# Fitting a minibinder to a DinB family protein

A tryptophan on a strand, with an arginine-bearing loop just beyond it, marks the binding site on this DinB family protein from Phycisphaerales. The binder has 71 residues and meets the site with its second helix, fourth helix and C-terminal tail. All structures and shifts in binding described here are computed, and none has been checked by experiment.

Target sequence: MGGSQRAAGLGDAVRATAPLVLRFFDGFDDSNRTAQPGGLPNHASWVLGHLALTMNRFAERYDGLPLPVRDYLRGNGADGTTEIYDTESVCFGSVPVDDPSKYPTIERGIEVFQAAIDRLAAVVSGLSEAQLAEVQPWGRGAFTAEQLVTRIMFHNGTHAGQIMDLRRALGLGRVIG

Starting binder sequence: MRLSVEEAKAGFRALLRYFEENPGPEVEPIAALIDLFEAVMGDPDLKNSPDPELQELVRAARRTLSRYAPF

Here is the predicted structure of the unmutated complex.
């Protein structure tokens, strides 16, 4: 008999958010995945890699595994390709560039995002009550693991809202409604 | 408050040294690195400086923040 019901519930919540987030990327391809019409702050390829990076950074604190080497490389912020993200091109403080050769394709970005969801959900589902309550630094503050998982799901939703704005600016159809 | 190129480099060197020496860092140094990074990126003269050491320090700060300030 293992696992906390609270941890299992959080893991299920992480998994439950992924399909809706991913639907926002319908209609993106090589012609528009790095477009930022109207001065919008981020593009579709950046968002996929950024959300996946954030989830991986939380997960690695618990499973001790590095960023997946197939998905991320450590470069200078300009070394990404259509198959692999440069970590520095999608992290905190990075500035997206309109150059599709420097970012994974939408298909690869979705694979990277889904792998991060799967990793995060697995880690979260296995946390003990003590681990859930443990406070740790994250940015300018300190939060329990449970609080951070909640904030990560909110963060995914915040950036899904940015994709909604990109869709409108690009003339793509609605996802919700 | 404006920073010179030399002040920005000195600040980054000190903070990055702290993170090299402290694998379990405190919140206050993380916030300080965010503050310095945002000050540099918010000043076009620093952000676009041709000083190669400053640009390398900015990249190192970004790598550090990707671990401790992933949002």

Each step makes one change to the working design, the best binder so far.

## 1. Tyr68Trp

Problem: Is the Tyr68Trp variant predicted to bind more strongly?

Solution: Yes, it appears to, and it becomes the working design. On the binder's fourth helix, tryptophan keeps tyrosine's backbone hydrogen bond to target Gly139 and adds contact with target Arg61 and Pro137. Its broader ring probably covers surface that tyrosine cannot reach.

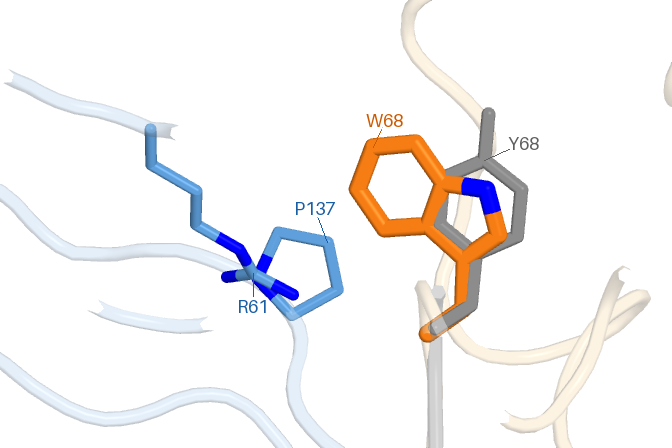
Tyr68Trp, with the old side chain gray, the new one orange, and target Arg61 and Pro137 blue. Dashes in these pictures mark polar contacts in a single prediction; only those that persist from model to model count as bonds in the text.

## 2. Ser66Asp

Problem: How would Ser66Asp affect engagement with the target?

Solution: Predicted engagement is about the same, so serine stays. This fourth-helix position trades hydrogen bonds with target Arg57 for a salt bridge. Binder Arg67 loses both its like-charge approach to Arg57 and its salt bridge to target Glu60, and binder Trp68 leaves target Arg61. Gains and losses may cancel.

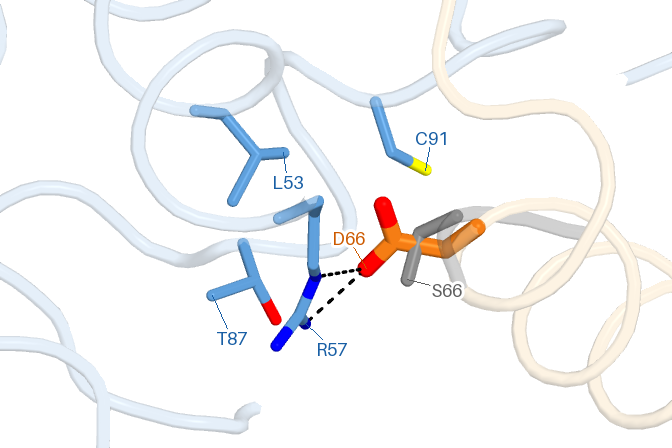
Ser66Asp with target Leu53, Arg57, Thr87 and Cys91.

## 3. Ala31Val

Problem: Is Ala31Val enhancing, neutral or detrimental for predicted affinity?

Solution: Detrimental, and alanine is kept. Either residue touches target Arg140 from the second helix, but with valine, binder Val27, Trp68 and Phe71 lose target Arg140, Pro137 and Ile152, respectively. The branched side chain may nudge the binder out of place.

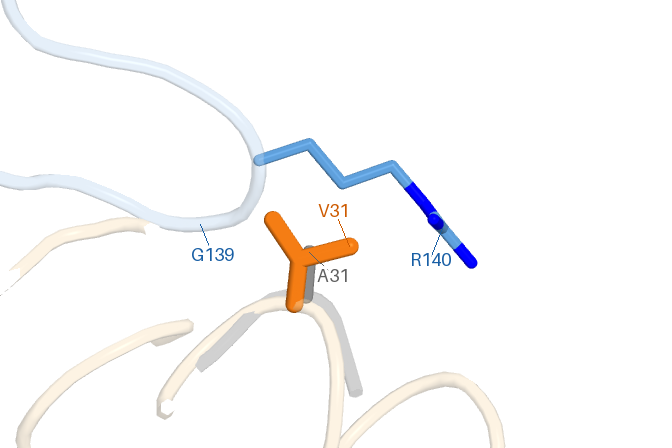
Ala31Val beside target Gly139 and Arg140.

## 4. Trp68Phe

Problem: What is the verdict on Trp68Phe?

Solution: Detrimental to predicted binding, so tryptophan remains. Phenylalanine preserves the backbone bond to target Gly139 but, like tyrosine, misses target Arg61 and Pro137. The reach of the double ring seems to matter more than aromatic character alone.

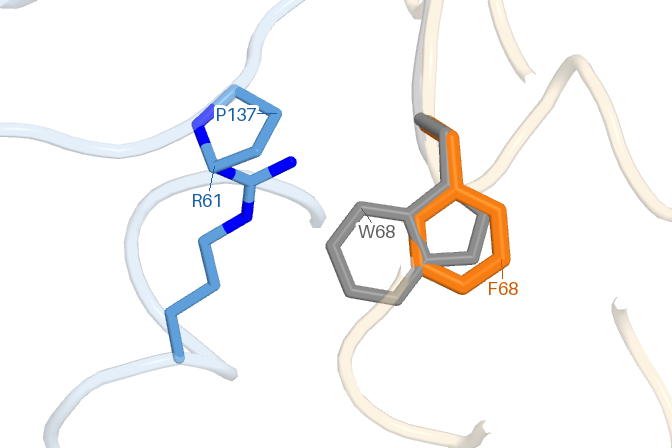
Trp68Phe with target Arg61 and Pro137.

## 5. Val27Tyr

Problem: Is Val27Tyr expected to tighten binding?

Solution: No, predicted binding is far weaker, and valine stays. From the second helix, valine nestles against target Pro137, Arg140, Gly141 and Ala142, whereas tyrosine retains only Pro137 and Gly141. Binder Arg67 also loses its salt bridge to target Glu60, and binder Phe71 its backbone hydrogen bond to target His50. The ring is probably too bulky here.

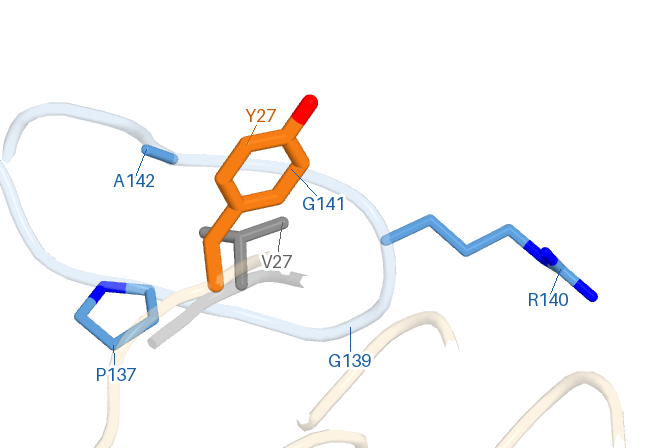
Val27Tyr with target Pro137, Arg140, Gly141 and Ala142.

## 6. Phe37Trp

Problem: What would Phe37Trp do to engagement?

Solution: It weakens modelled engagement and is dropped. Both rings lie against target Phe92 and Gly93 from the second helix, so the extra size finds no new partner. Elsewhere, binder Val27, Trp68 and Phe71 lose their links to target Arg140, Pro137 and His50, respectively, suggesting a shift in the binder's seating.

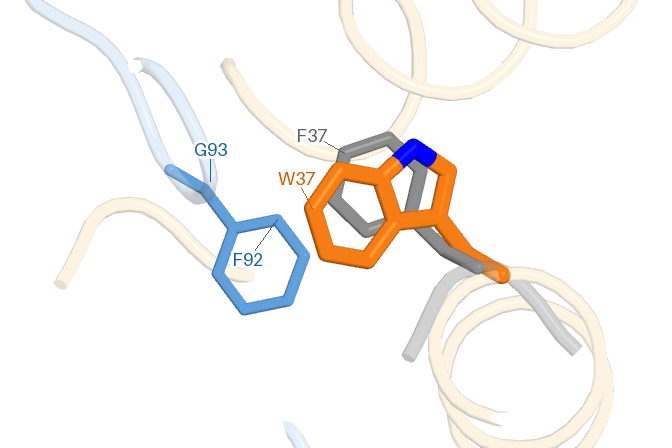
Phe37Trp beside target Phe92 and Gly93.

## 7. Leu65His

Problem: How should the effect of Leu65His on affinity be classified?

Solution: It is predicted to be strongly detrimental, so leucine is retained. Histidine still meets target Phe92 from the fourth helix, but binder Phe37 loses target Phe92 and Gly93, and binder Ser66 loses its backbone bond to target Arg57. Although binder Arg59 gains target Asn76, the polar ring probably disrupts a hydrophobic cluster.

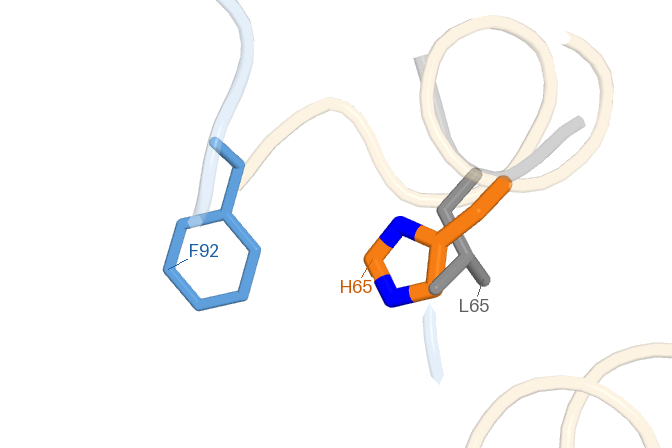
Leu65His beside target Phe92.

## 8. Pro70Ile

Problem: What is the verdict on Pro70Ile?

Solution: Highly detrimental to computed binding, and proline stays. In the binder's tail, proline rests against target Thr54, Arg57 and Trp138, with a backbone hydrogen bond to Thr54. Isoleucine keeps only Trp138, and binder Phe71 loses target Thr54 and Arg151. Proline's rigid ring may hold the tail in a shape that fits.

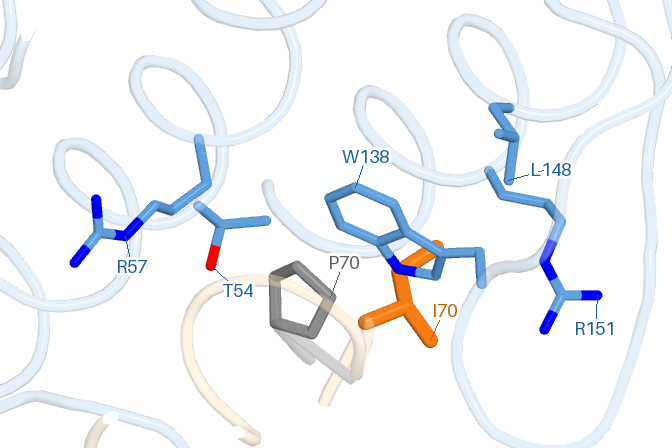
Pro70Ile with target Thr54, Arg57, Trp138 and Arg151.

## 9. Glu38Met

Problem: Is the Glu38Met variant predicted to bind more strongly?

Solution: No, it appears comparable, so glutamate remains. This second-helix position exchanges a salt bridge with target Arg140 for nonpolar contact with target Phe92. Binder Phe71 gains target Phe92 and Gly139 while losing His50 and Thr54, in what looks like an even trade.

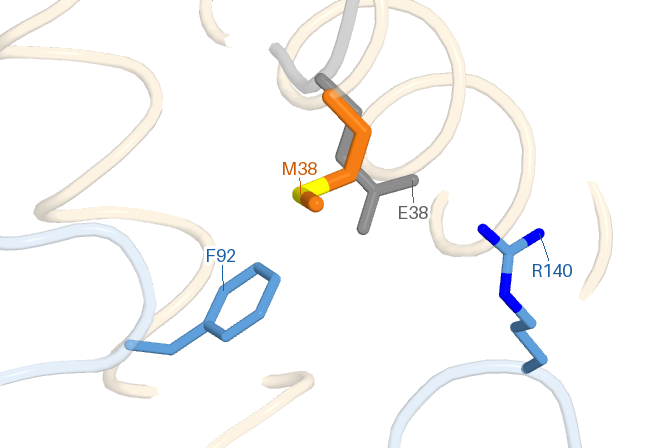
Glu38Met with target Phe92 and Arg140.

## 10. Arg62Tyr

Problem: How would Arg62Tyr alter engagement?

Solution: It weakens predicted engagement and is not kept. In the working design, this fourth-helix arginine touches target Cys91, while tyrosine also reaches Glu88, Gly93 and Ser94. That wider contact does not explain the decline. The cost may lie elsewhere, as binder Ser66 leaves Cys91 and binder Phe71 loses its bond to target His50.

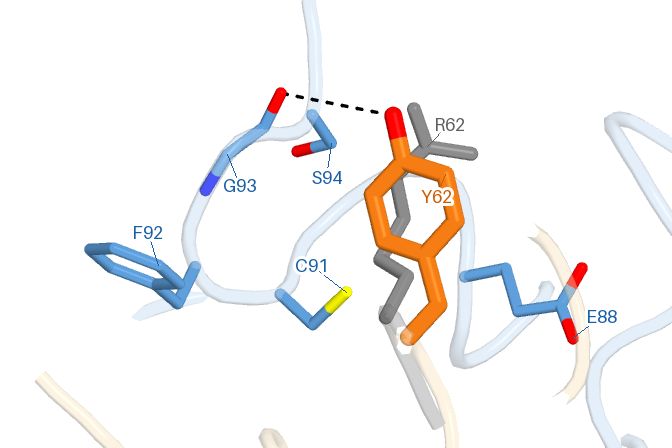
Arg62Tyr with target Glu88, Cys91, Gly93 and Ser94.

## 11. Val27Ala

Problem: Is Val27Ala enhancing, neutral or detrimental for modelled affinity?

Solution: Detrimental, so valine stays. Where valine contacts target Pro137, Arg140, Gly141 and Ala142, alanine only grazes Pro137. Together with the tyrosine result, this suggests a space suited to a medium-sized side chain.

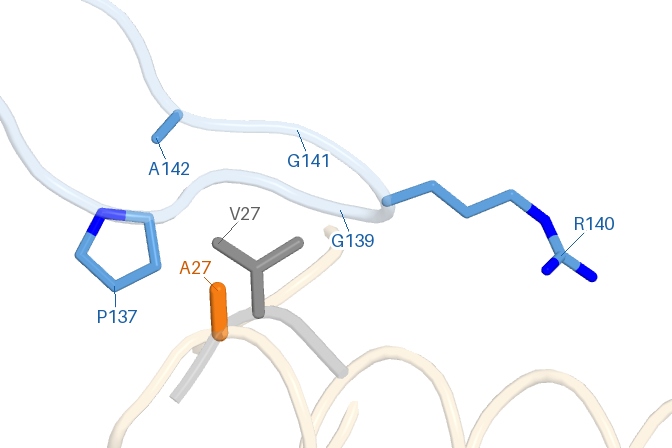
Val27Ala with target Pro137, Arg140, Gly141 and Ala142.

## 12. Ala31Pro

Problem: How does Ala31Pro fare?

Solution: It is severely detrimental to predicted binding and is discarded. Alanine's contact with target Arg140 nearly vanishes, binder Val27 loses target Arg140 and Ala142, and the tail's bond to target His50 goes. Proline lacks the backbone hydrogen that helices rely on, so it may distort the second helix.

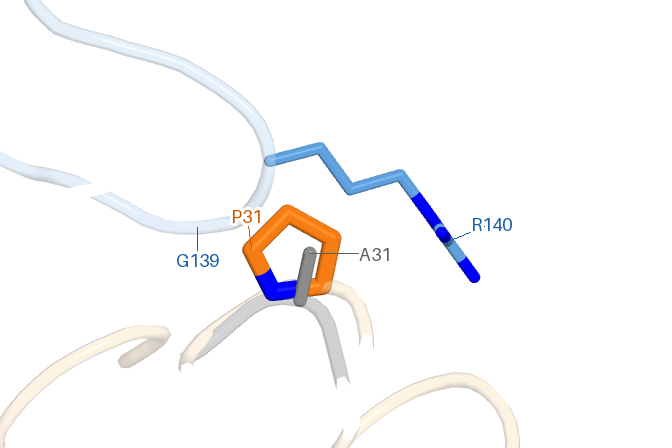
Ala31Pro beside target Gly139 and Arg140.

## 13. Pro70Val

Problem: Is Pro70Val expected to give stronger binding?

Solution: No, computed binding is far weaker, and proline remains. Like isoleucine, valine keeps target Trp138 but gives up Thr54 and Arg57, while binder Ala69 gains target Phe92. Valine is close to proline in size, which points to backbone shape as the likely issue.

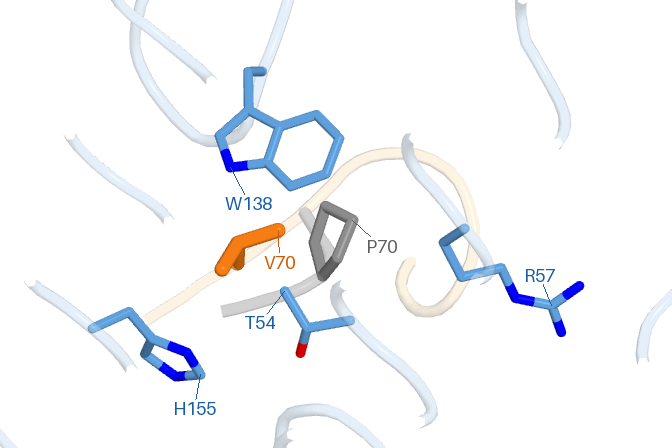
Pro70Val with target Thr54, Arg57, Trp138 and His155.

## 14. Glu38Asp

Problem: What would Glu38Asp do to engagement?

Solution: It leaves predicted engagement essentially unchanged, so glutamate stays. Aspartate is one carbon shorter but still forms the salt bridge with target Arg140. That long, flexible arginine can presumably accommodate either acid.

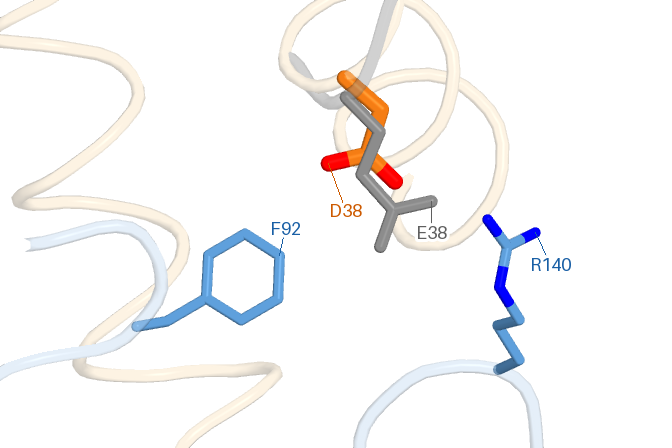
Glu38Asp with target Phe92 and Arg140.

## 15. Pro70Trp

Problem: How should the effect of Pro70Trp on affinity be classified?

Solution: Strongly detrimental in the prediction, so proline is kept. Tryptophan still touches target Thr54 and Trp138 and adds Arg151, Ile152 and His155, but loses Arg57 and the hydrogen bond to Thr54. Backbone bonds from binder Ser66 to target Arg57 and binder Phe71 to target His50 also disappear. Added surface apparently cannot replace proline's geometry.

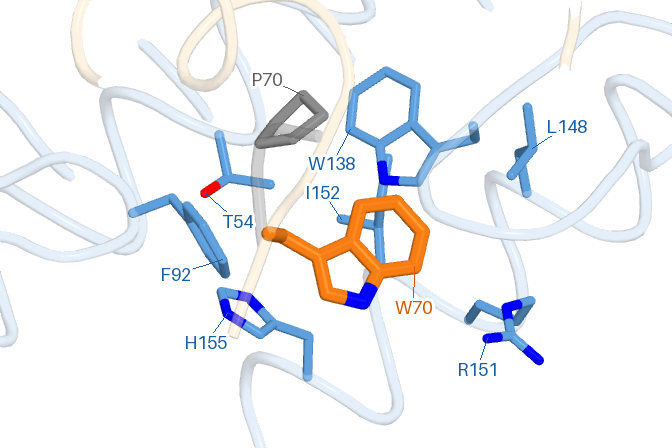
Pro70Trp with target Thr54, Trp138, Arg151, Ile152 and His155.

## 16. Phe71Asp

Problem: What is the verdict on Phe71Asp?

Solution: Beneficial for predicted binding, and it joins the working design. At the binder's C-terminus, phenylalanine lies against target Thr54, Trp138, Arg151, Ile152 and His155. Aspartate gives up Thr54, Ile152 and the backbone bond to His50, but gains a hydrogen bond to Trp138 and a salt bridge with Arg151. An acid probably suits these polar partners better than a nonpolar ring does.

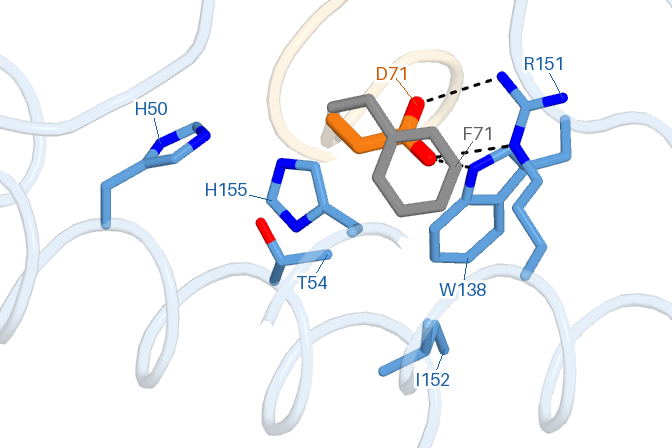
Phe71Asp with target His50, Thr54, Trp138, Arg151, Ile152 and His155.

## What this target wants from a binder

The best design overall carries Tyr68Trp and Phe71Asp. It is predicted to bind far better than the starting binder, and its interface is modelled with confidence.

Final binder sequence: MRLSVEEAKAGFRALLRYFEENPGPEVEPIAALIDLFEAVMGDPDLKNSPDPELQELVRAARRTLSRWAPD

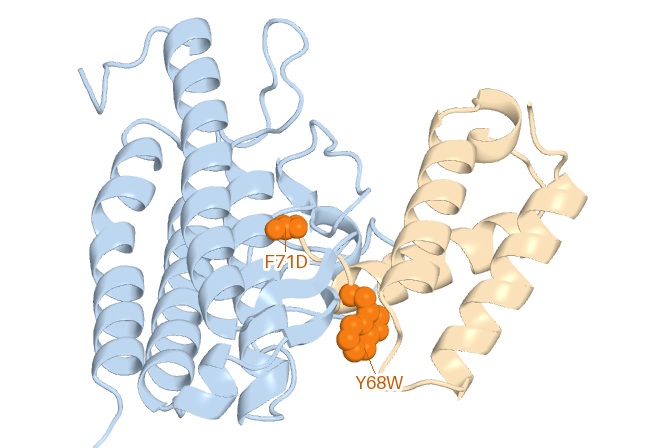
The final complex, with the target pale blue, the binder pale orange, and the Tyr68Trp and Phe71Asp side chains as orange spheres.

Near the binder's C-terminus, the predictions favor tryptophan at 68 to span target Arg61 and Pro137, proline at 70 against target Thr54, Arg57 and Trp138, and aspartate at 71 to pair with target Arg151 and Trp138.

Around target Arg140, they favor a medium-sized valine at binder position 27 and a small alanine at 31. Around target Phe92, they favor the binder's hydrophobic Phe37 and Leu65. Binder positions 38 and 66 are more tolerant, with 38 accepting aspartate or methionine and 66 accepting aspartate.

The predictions argue against replacing binder Pro70, shrinking 27 or 68, adding bulk at 27, 31 or 37, and placing proline at 31, tyrosine at 62 or histidine at 65. A side chain that touches more of the target can still lower predicted affinity when contacts elsewhere are lost.